# Side-chain replacements in a minibinder against a Listeria YopX domain protein

The target is a YopX protein domain-containing protein from Listeria, and the sequence used here may represent a single domain of it.

Target sequence: MIRINDLWNREELLIKNGIHFSDGSGVEVEISYYPVPDIKKGHYFSFLDVYKEDQENMTKIDVFKEIKLSNGFYCCVGEGSYGSEGFVAYLDERKNLLWVLYSETSNPFVNIMEECEGIVVAESSANFKIRLDVNKPTSLILK

The binder is a helical minibinder of 64 residues.

Starting sequence: MSRKLKKILEDAHAAMKARAAANGLDPVGVSEYLGFVRLNSKTEEEFYRYLDEAIEWLDEKIAQ

Predicted structure:
Amino acid sequence: MIRINDLWNREELLIKNGIHFSDGSGVEVEISYYPVPDIKKGHYFSFLDVYKEDQENMTKIDVFKEIKLSNGFYCCVGEGSYGSEGFVAYLDERKNLLWVLYSETSNPFVNIMEECEGIVVAESSANFKIRLDVNKPTSLILK
Amino acid sequence: MSRKLKKILEDAHAAMKARAAANGLDPVGVSEYLGFVRLNSKTEEEFYRYLDEAIEWLDEKIAQ
Repeated sequence: MIRINDLWNREELLIKNGIHFSDGSGVEVEISYYPVPDIKKGHYFSFLDVYKEDQENMTKIDVFKEIKLSNGFYCCVGEGSYGSEGFVAYLDERKNLLWVLYSETSNPFVNIMEECEGIVVAESSANFKIRLDVNKPTSLILK
Repeated sequence: MSRKLKKILEDAHAAMKARAAANGLDPVGVSEYLGFVRLNSKTEEEFYRYLDEAIEWLDEKIAQ
């Protein structure tokens, strides 16, 4: 059975706005920046259900920056293949994917830093920032 | 957007980023413009028109 980590290892993500967790669950998240930045959270979804509906609805990703966090885990940011996409990924100490925030509309995420233990700030090329708790990324907010 | 247009956009994105980088430009600007093309094209005719404009924009940036 295909898992999100299998896609990640192939440098691919499903084109589904939200946070995708390694356990196959997800939470819809829509990010917009015009006229002002906004984040809207939606329903839970299943990776497998989304994958089965359209196995070709994928984007190939590029990582722009990776940082090692104070807990020894990693975050990285980047874009997809279609221009407006961005992602923020959280990886364990062996760089296995734990979760990834993907957006079709955020524009690329081009920078990331650890603000304090377990809290990261990712910057979109559209000049907005999001703040995430790596242990509860569903609590993400605009900074 | 159709599978045909998505493939065209994917290929353009890769080629234009490489061209920008080869000319000392930040490829993120390409990603932003092609994001506009993806999100705002309502017809195939608009897609090609906006894509042509994105290519012209990159030509102008390189010439600067």

The site on the target consists largely of loops, including the segment G80 to S84, which carries the aromatic Y82, and residues E104, T105, P108 and S125. Target strands supply the acidic D62 and E79 and the nonpolar F64 and V110. The starting binder meets this surface with R3, K6, L9, E10, H13 and K17 of helix 1, and with V28, S31, E32, R38 and L39 of helix 2.

All structures and binding changes described here are computational predictions, not experimental observations. Each variant is made from, and compared with, the best design so far, called the template.

## K6L

Replacing K6 with leucine in helix 1 makes predicted binding stronger. The lysine hydrogen-bonds to target N57 and lies against target Y82, and the leucine keeps only the Y82 contact. A nonpolar neighbor for the aromatic ring appears to be worth more than the hydrogen bond. This variant becomes the template.

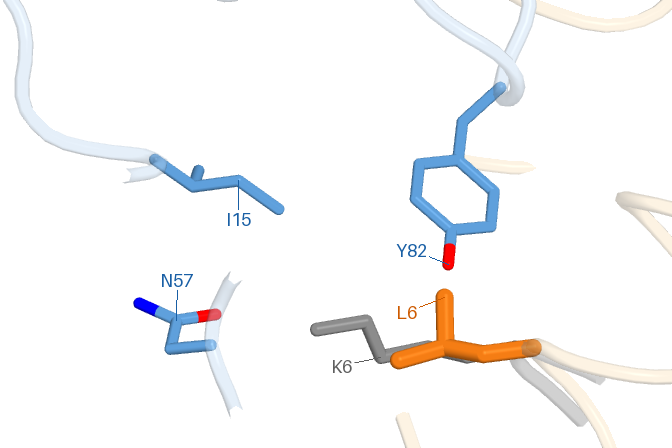
K6L, with the old side chain in gray, the new one in orange, and target I15, N57 and Y82 in blue. Only one of the repeated predictions is pictured each time, with dashes for its possible hydrogen bonds; the text follows the consensus of the predictions, so the two can differ.

## E10N, G35L and L39A

The variant combining E10N in helix 1 with G35L and L39A in helix 2 is predicted to bind far worse. In the template, E10 rests against target S81 and Y82, L39 covers target S84 and T105, and G35 just grazes target Y82 to S84. The variant cannot be placed reliably, so its contacts are unknown. Leucine may crowd the loop where glycine leaves room, but the three effects cannot be separated.

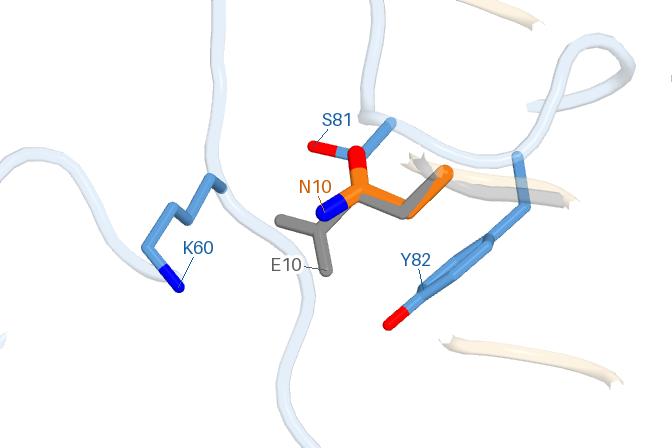
E10N overlaid on the earlier design's pose, with target K60, S81 and Y82.

## V28Y and L39Y

Together, the helix 2 replacements V28Y and L39Y are disfavored by the calculation. Y28 retains the valine's contact with target F64 and also reaches target V110 and S125. Y39 stays against target S84, leaves T105 and hydrogen-bonds to target E104. Elsewhere, binder S31 gains contact with target P108, while binder E32 loses its hydrogen bond to target S125. The added contacts may not repay the cost of accommodating the larger rings, and the template is kept.

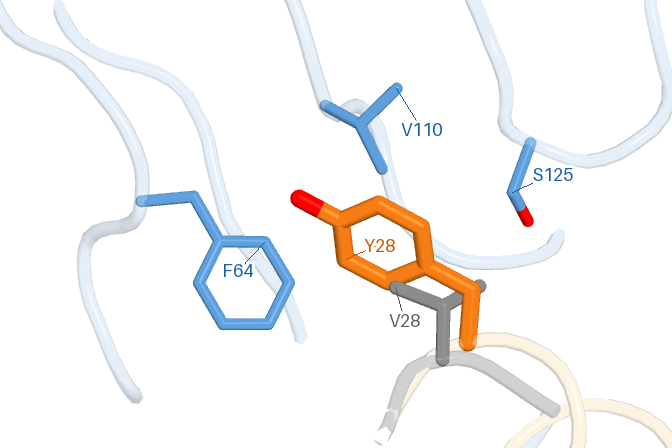
V28Y with target F64, V110 and S125.

## L34M

With L34M in helix 2, predicted binding is weaker. Leucine only brushes target Y82, and methionine makes similarly faint contact with target Y82 and G83. Binder H13 meanwhile loses its contact with G83, so the cost may be indirect, arising from a small shift around the loop. L34 stays.

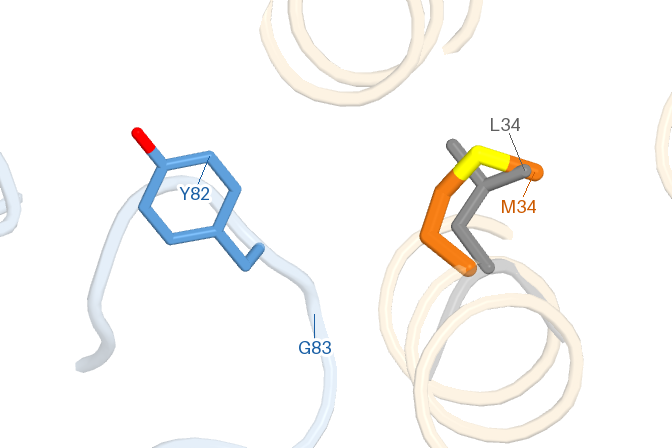
L34M beside target Y82 and G83.

## H13L

H13L in helix 1 is predicted to destabilize the complex greatly. Histidine hydrogen-bonds to the backbone of target S81 and sits against target S81 and G83. Leucine touches target S81 and Y82 but has no polar group for that bond. Binder R38 gains backbone hydrogen bonds to target Y82 and E104, whereas binder L9 and L39 lose contact with target Y82 and S84, respectively. The histidine, which is retained, probably helps position the binder along the loop.

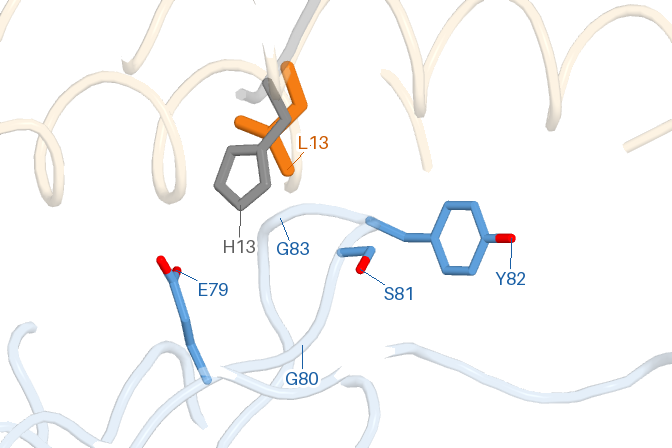
H13L with target residues E79 through G83.

## L6M

The L6M variant is predicted to bind better. Both side chains lie against target Y82, and binder R38 gains a salt bridge to target E85. The flexible, sulfur-containing methionine may fit the ring better than branched leucine does, although the new salt bridge could also contribute. M6 is carried forward.

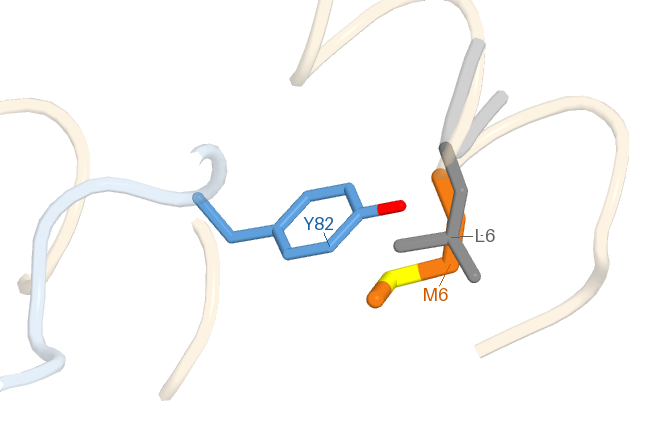
L6M next to target Y82.

## S31A and E32R

Predicted binding is much weaker when helix 2 carries both S31A and E32R. In the template, S31 hydrogen-bonds to target E79 and E32 to target S125. Alanine offers only nonpolar contact, with target G83 and P108, and arginine skims several target residues, including N107 and S125, without bonding to them. Binder R38 also exchanges its salt bridge with target E85 for a backbone hydrogen bond to target E104. The lost bonds at positions 31 and 32 are a plausible cause, though neither is tested alone.

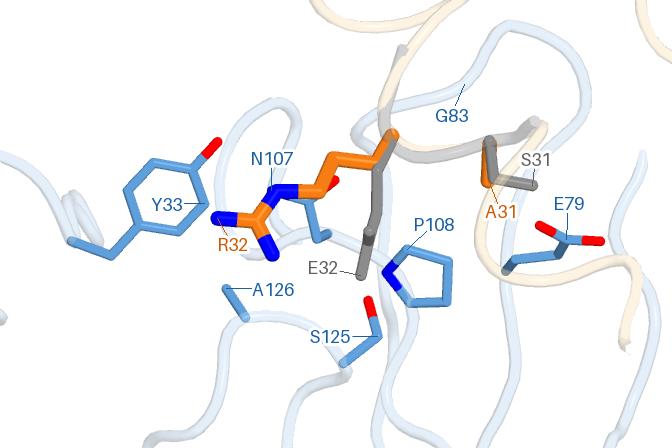
S31A and E32R with target residues including E79, G83, P108 and S125.

## E10S, P27V and D52E

E10S, P27V and D52E, one in each of helices 1, 2 and 3, are jointly favored by the calculation. Serine keeps the glutamate's contact with target Y82 but not with S81. Valine settles against target F64, where proline makes no lasting contact. Position 52 has no persistent target partner in either form. The new nonpolar contact is an attractive explanation, as is removing a negative charge near an acidic site, but credit belongs to the set. All three enter the template.

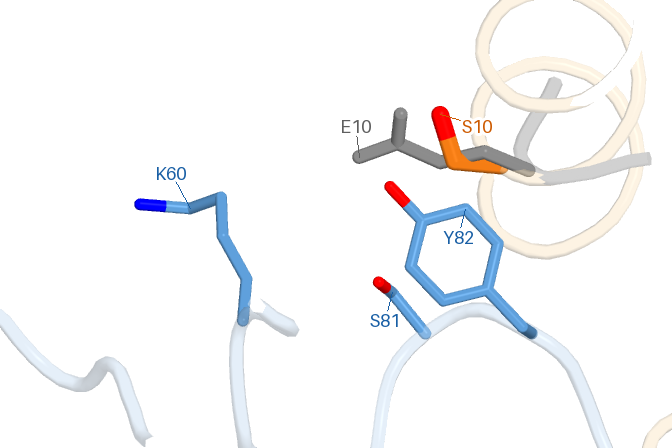
E10S with target K60, S81 and Y82.

## S10H and G35L

Pairing S10H with G35L gives a variant predicted to bind far worse. The template's S10 touches target Y82 and its G35 lies at the edge of contact with target Y82 to S84, but no dependable arrangement emerges for the variant. G35L has now accompanied this result with different partners, which adds to the suspicion that position 35 has little room.

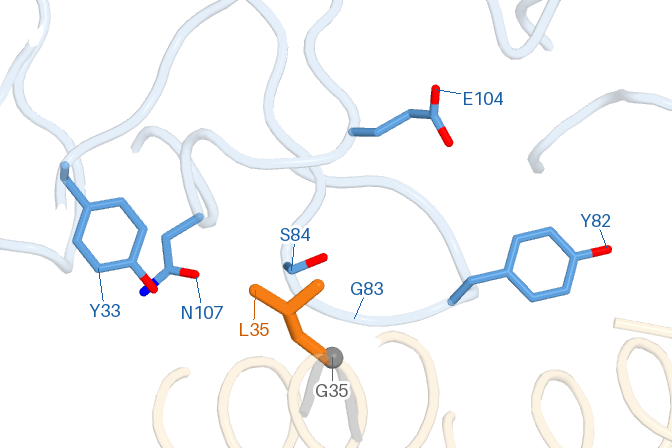
G35L overlaid on the earlier design's pose, with target residues including Y82, G83, S84 and N107.

## K17N

The single replacement K17N in helix 1 makes predicted binding much weaker. Lysine forms salt bridges with target D62 and E79, whereas the shorter, neutral asparagine scarcely reaches E79. Binder V28 also loses target F64, although binder S31 gains target P108. The acidic pair appears to need a positive charge on a long side chain, and K17 is kept.

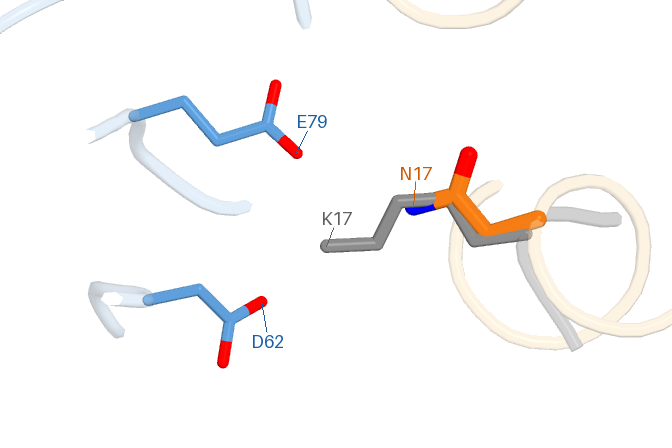
K17N with target D62 and E79.

## H13F

H13F is strongly disfavored by the calculation. Phenylalanine contacts target E79, S81, Y82 and G83, a broader footprint than histidine has, but the hydrogen bond to the S81 backbone disappears. New interactions of binder S31 with target P108 and binder R38 with the target E104 backbone do not compensate. Taken with H13L, this suggests that the polar bond matters more here than nonpolar bulk or aromatic character.

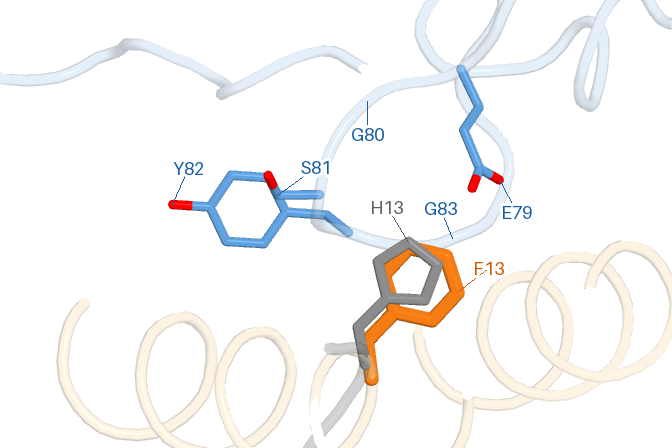
H13F alongside target E79, G80, S81, Y82 and G83.

## E32F and L39P

E32F with L39P is predicted to destabilize the complex severely. Phenylalanine gives up the glutamate's hydrogen bond to target S125 and only grazes target G83 and N107. Proline loses the leucine's contact with target S84, and binder R38 no longer rests on target Y82. Because proline lacks a backbone amide hydrogen, it may also distort helix 2. Neither replacement is adopted.

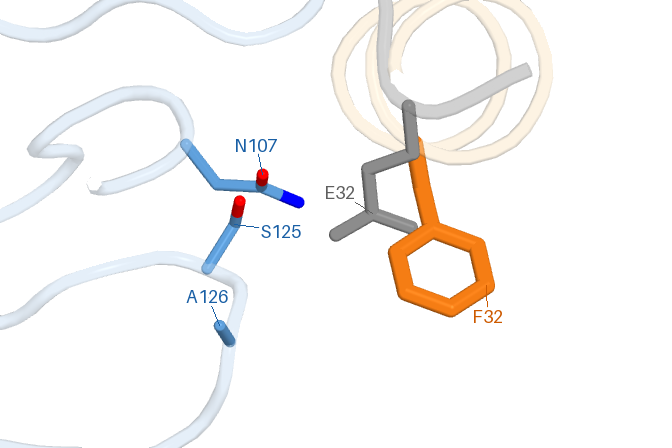
E32F with target N107, S125 and A126.

## M6F and K17R

For the helix 1 pair M6F and K17R, predicted binding is far weaker. Phenylalanine contacts target Y82 as methionine does, arginine preserves the salt bridges to target D62 and E79, and binder R38 adds a hydrogen bond to the target E104 backbone. These contacts do not explain the result, and either replacement could be responsible.

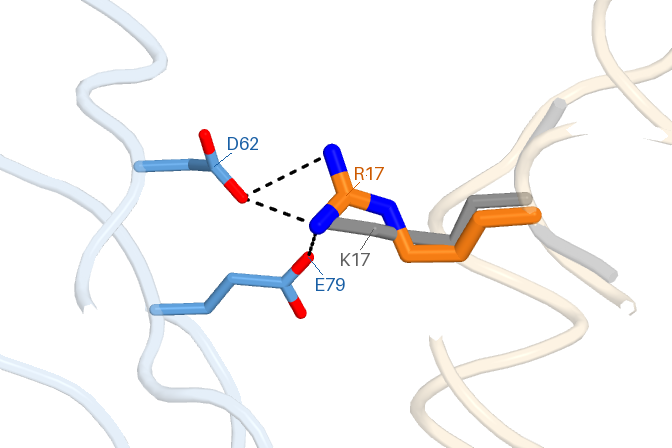
K17R with target D62 and E79.

## H13T, K17N and G35Y

The combination of H13T, K17N and G35Y is heavily disfavored by the calculation. Its placement is too uncertain to assign contacts. It removes both the histidine that bonds to target S81 and the lysine that pairs with target D62 and E79, and it puts a large ring where glycine faces the loop. K17N is already costly alone, so this variant says little about the other two individually.

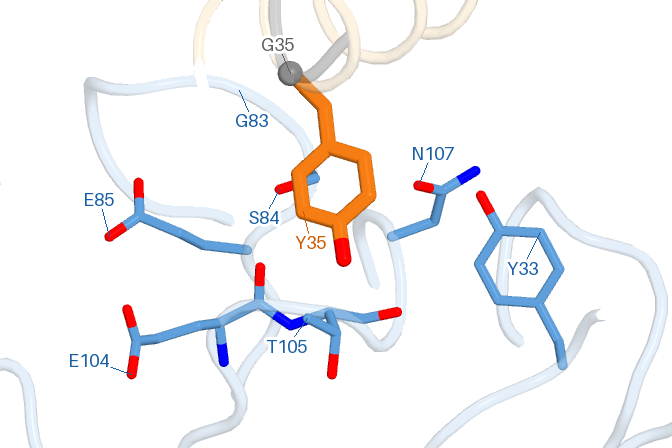
G35Y overlaid on the earlier design's pose, with target residues including G83, S84, E104 and N107.

## H13Y and G35Q

A variant with H13Y and G35Q is predicted to bind much worse. No bound geometry is well defined. Tyrosine may be too long to reproduce the histidine's bond to the target S81 backbone, and glutamine may crowd target Y82 to S84. The template retains H13 and G35.

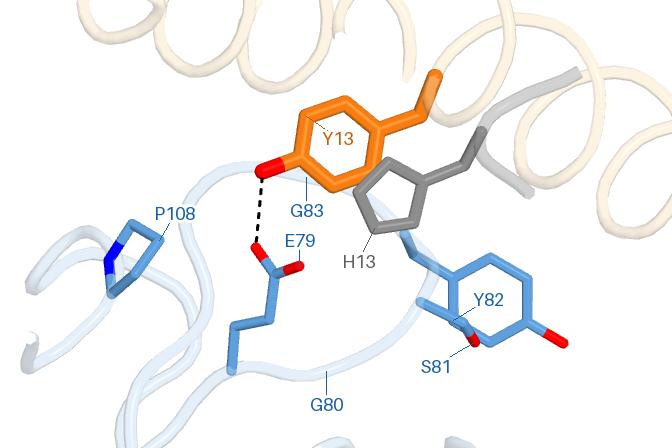
H13Y with target E79 through G83 and P108.

## L9N and R38Y

L9N in helix 1 and R38Y in helix 2 together are predicted to stabilize the complex. Leucine lies against target Y82, while asparagine only brushes S81 and Y82. Arginine contacts target Y82 and forms salt bridges with target E85 and E104. Tyrosine gives up those bridges but keeps the Y82 contact, and it both rests against E104 and hydrogen-bonds to it. Binder S10 also gains contact with target S81.

A rigid ring with a polar tip may suit this mixed aromatic and acidic surface better than a flexible charged chain, although R38Y is not tested alone. Both replacements join the template.

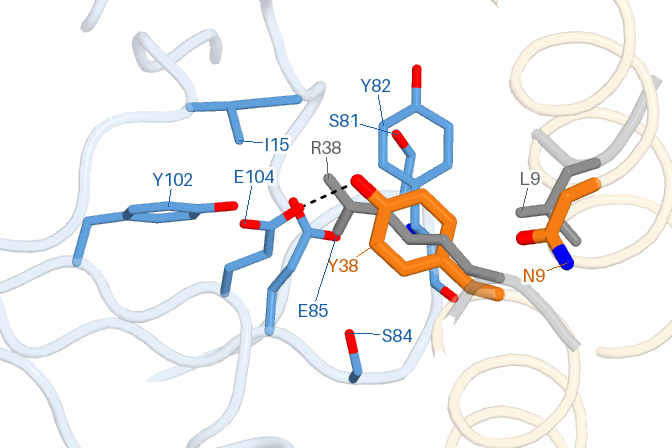
R38Y and L9N with target residues including S81, Y82, E85 and E104.

## M6F, L34V and L39I

With M6F, L34V and L39I, predicted binding becomes much weaker. In the template, M6 contacts target Y82, L34 lightly touches that residue, and L39 covers target S84 and T105. The variant yields no trustworthy pose for comparison. All three positions remain nonpolar, so shape may be the difficulty, and the β-branched valine and isoleucine also suit helices less well than leucine.

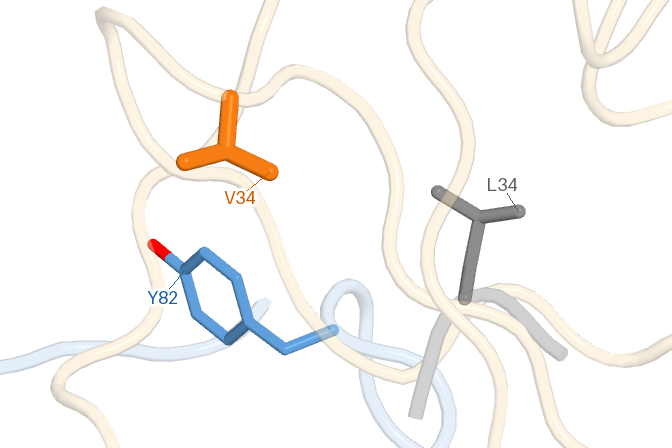
L34V overlaid on the earlier design's pose, with target Y82.

## N9M, H13K and L39R

N9M, H13K and L39R in combination are strongly disfavored by the calculation. The binder's position on the target is unresolved. N9 has only marginal contacts to lose, but H13 bonds to the target S81 backbone and L39 lies over target S84 and T105. Long, positively charged side chains may fit poorly at those two positions, consistent with the earlier sensitivity of H13.

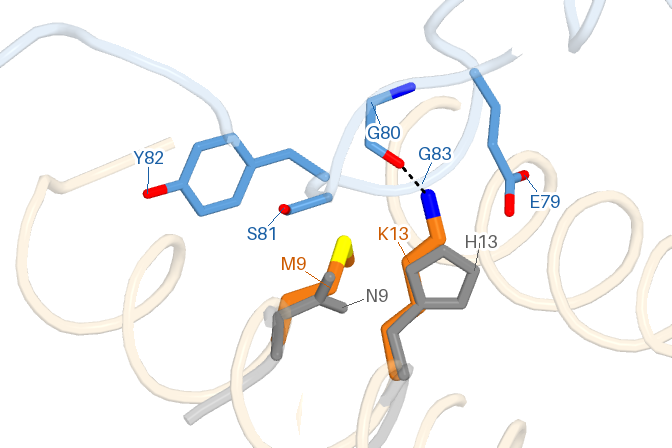
H13K and N9M with target residues E79 through G83.

## N9L and S10Y

N9L with S10Y leaves predicted binding essentially unchanged. Leucine restores close contact with target Y82, and tyrosine keeps the serine's contacts with target S81 and Y82 while extending to target K60. The extra contact brings no net benefit, so either these positions are tolerant or the two effects cancel. The template stays as it is.

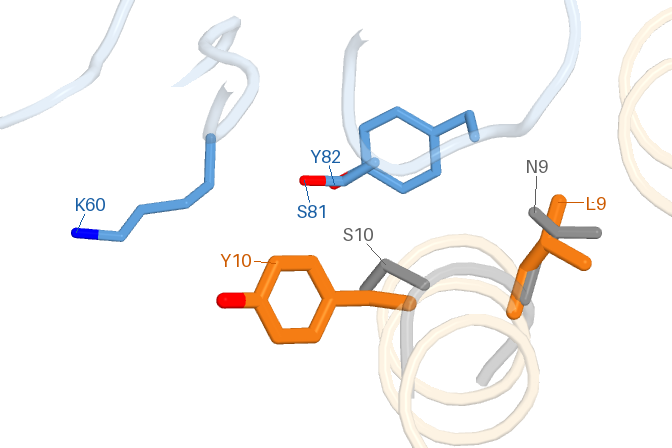
S10Y and N9L with target K60, S81 and Y82.

## The final design

The best design overall is the template reached with L9N and R38Y.

Final sequence: MSRKLMKINSDAHAAMKARAAANGLDVVGVSEYLGFVYLNSKTEEEFYRYLEEAIEWLDEKIAQ

It differs from the start by K6M, L9N, E10S, P27V, R38Y and D52E. It is predicted to bind far better than the starting design, and its interface is modelled with confidence.

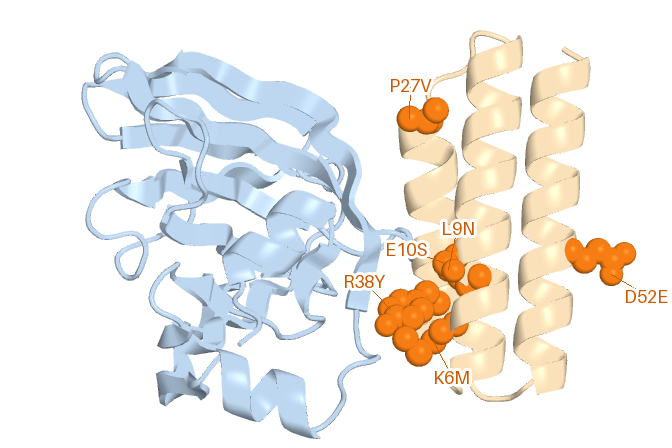
The whole final complex, with the target in pale blue, the binder in pale orange and the side chains that differ from the start as orange spheres.

## What the predictions favor for this target

The predictions favor a binder that surrounds target Y82 and its loop while holding specific polar interactions nearby. The clearest evidence, from single replacements, supports histidine at binder position 13, bonded to the target S81 backbone, and lysine at 17, paired with target D62 and E79. At binder position 6, beside target Y82, methionine is preferred to leucine and leucine to lysine. At 34, leucine is preferred to methionine.

Evidence from combined replacements is less direct. It supports valine at binder position 27 against target F64, tyrosine at 38 against target Y82 and E104, and leucine at 39 over target S84 and T105. It also supports keeping binder S31 and E32 as hydrogen-bond partners for target E79 and S125. Binder V28 contacts target V110 in the final model, and binder R3, which is never varied, forms a salt bridge with target D54. Binder positions 9 and 10 appear more permissive.

The predictions argue against trading the polar interactions of binder H13 for nonpolar bulk, or removing the charge of K17. They also suggest keeping glycine at 35, since every variant with a side chain there lacks a reliable pose, although each carries other replacements too. Phenylalanine at 6, arginine at 17 and proline at 39 likewise occur only in strongly disfavored combinations. On this surface, a larger side chain that touches more of the target does not by that fact improve predicted binding.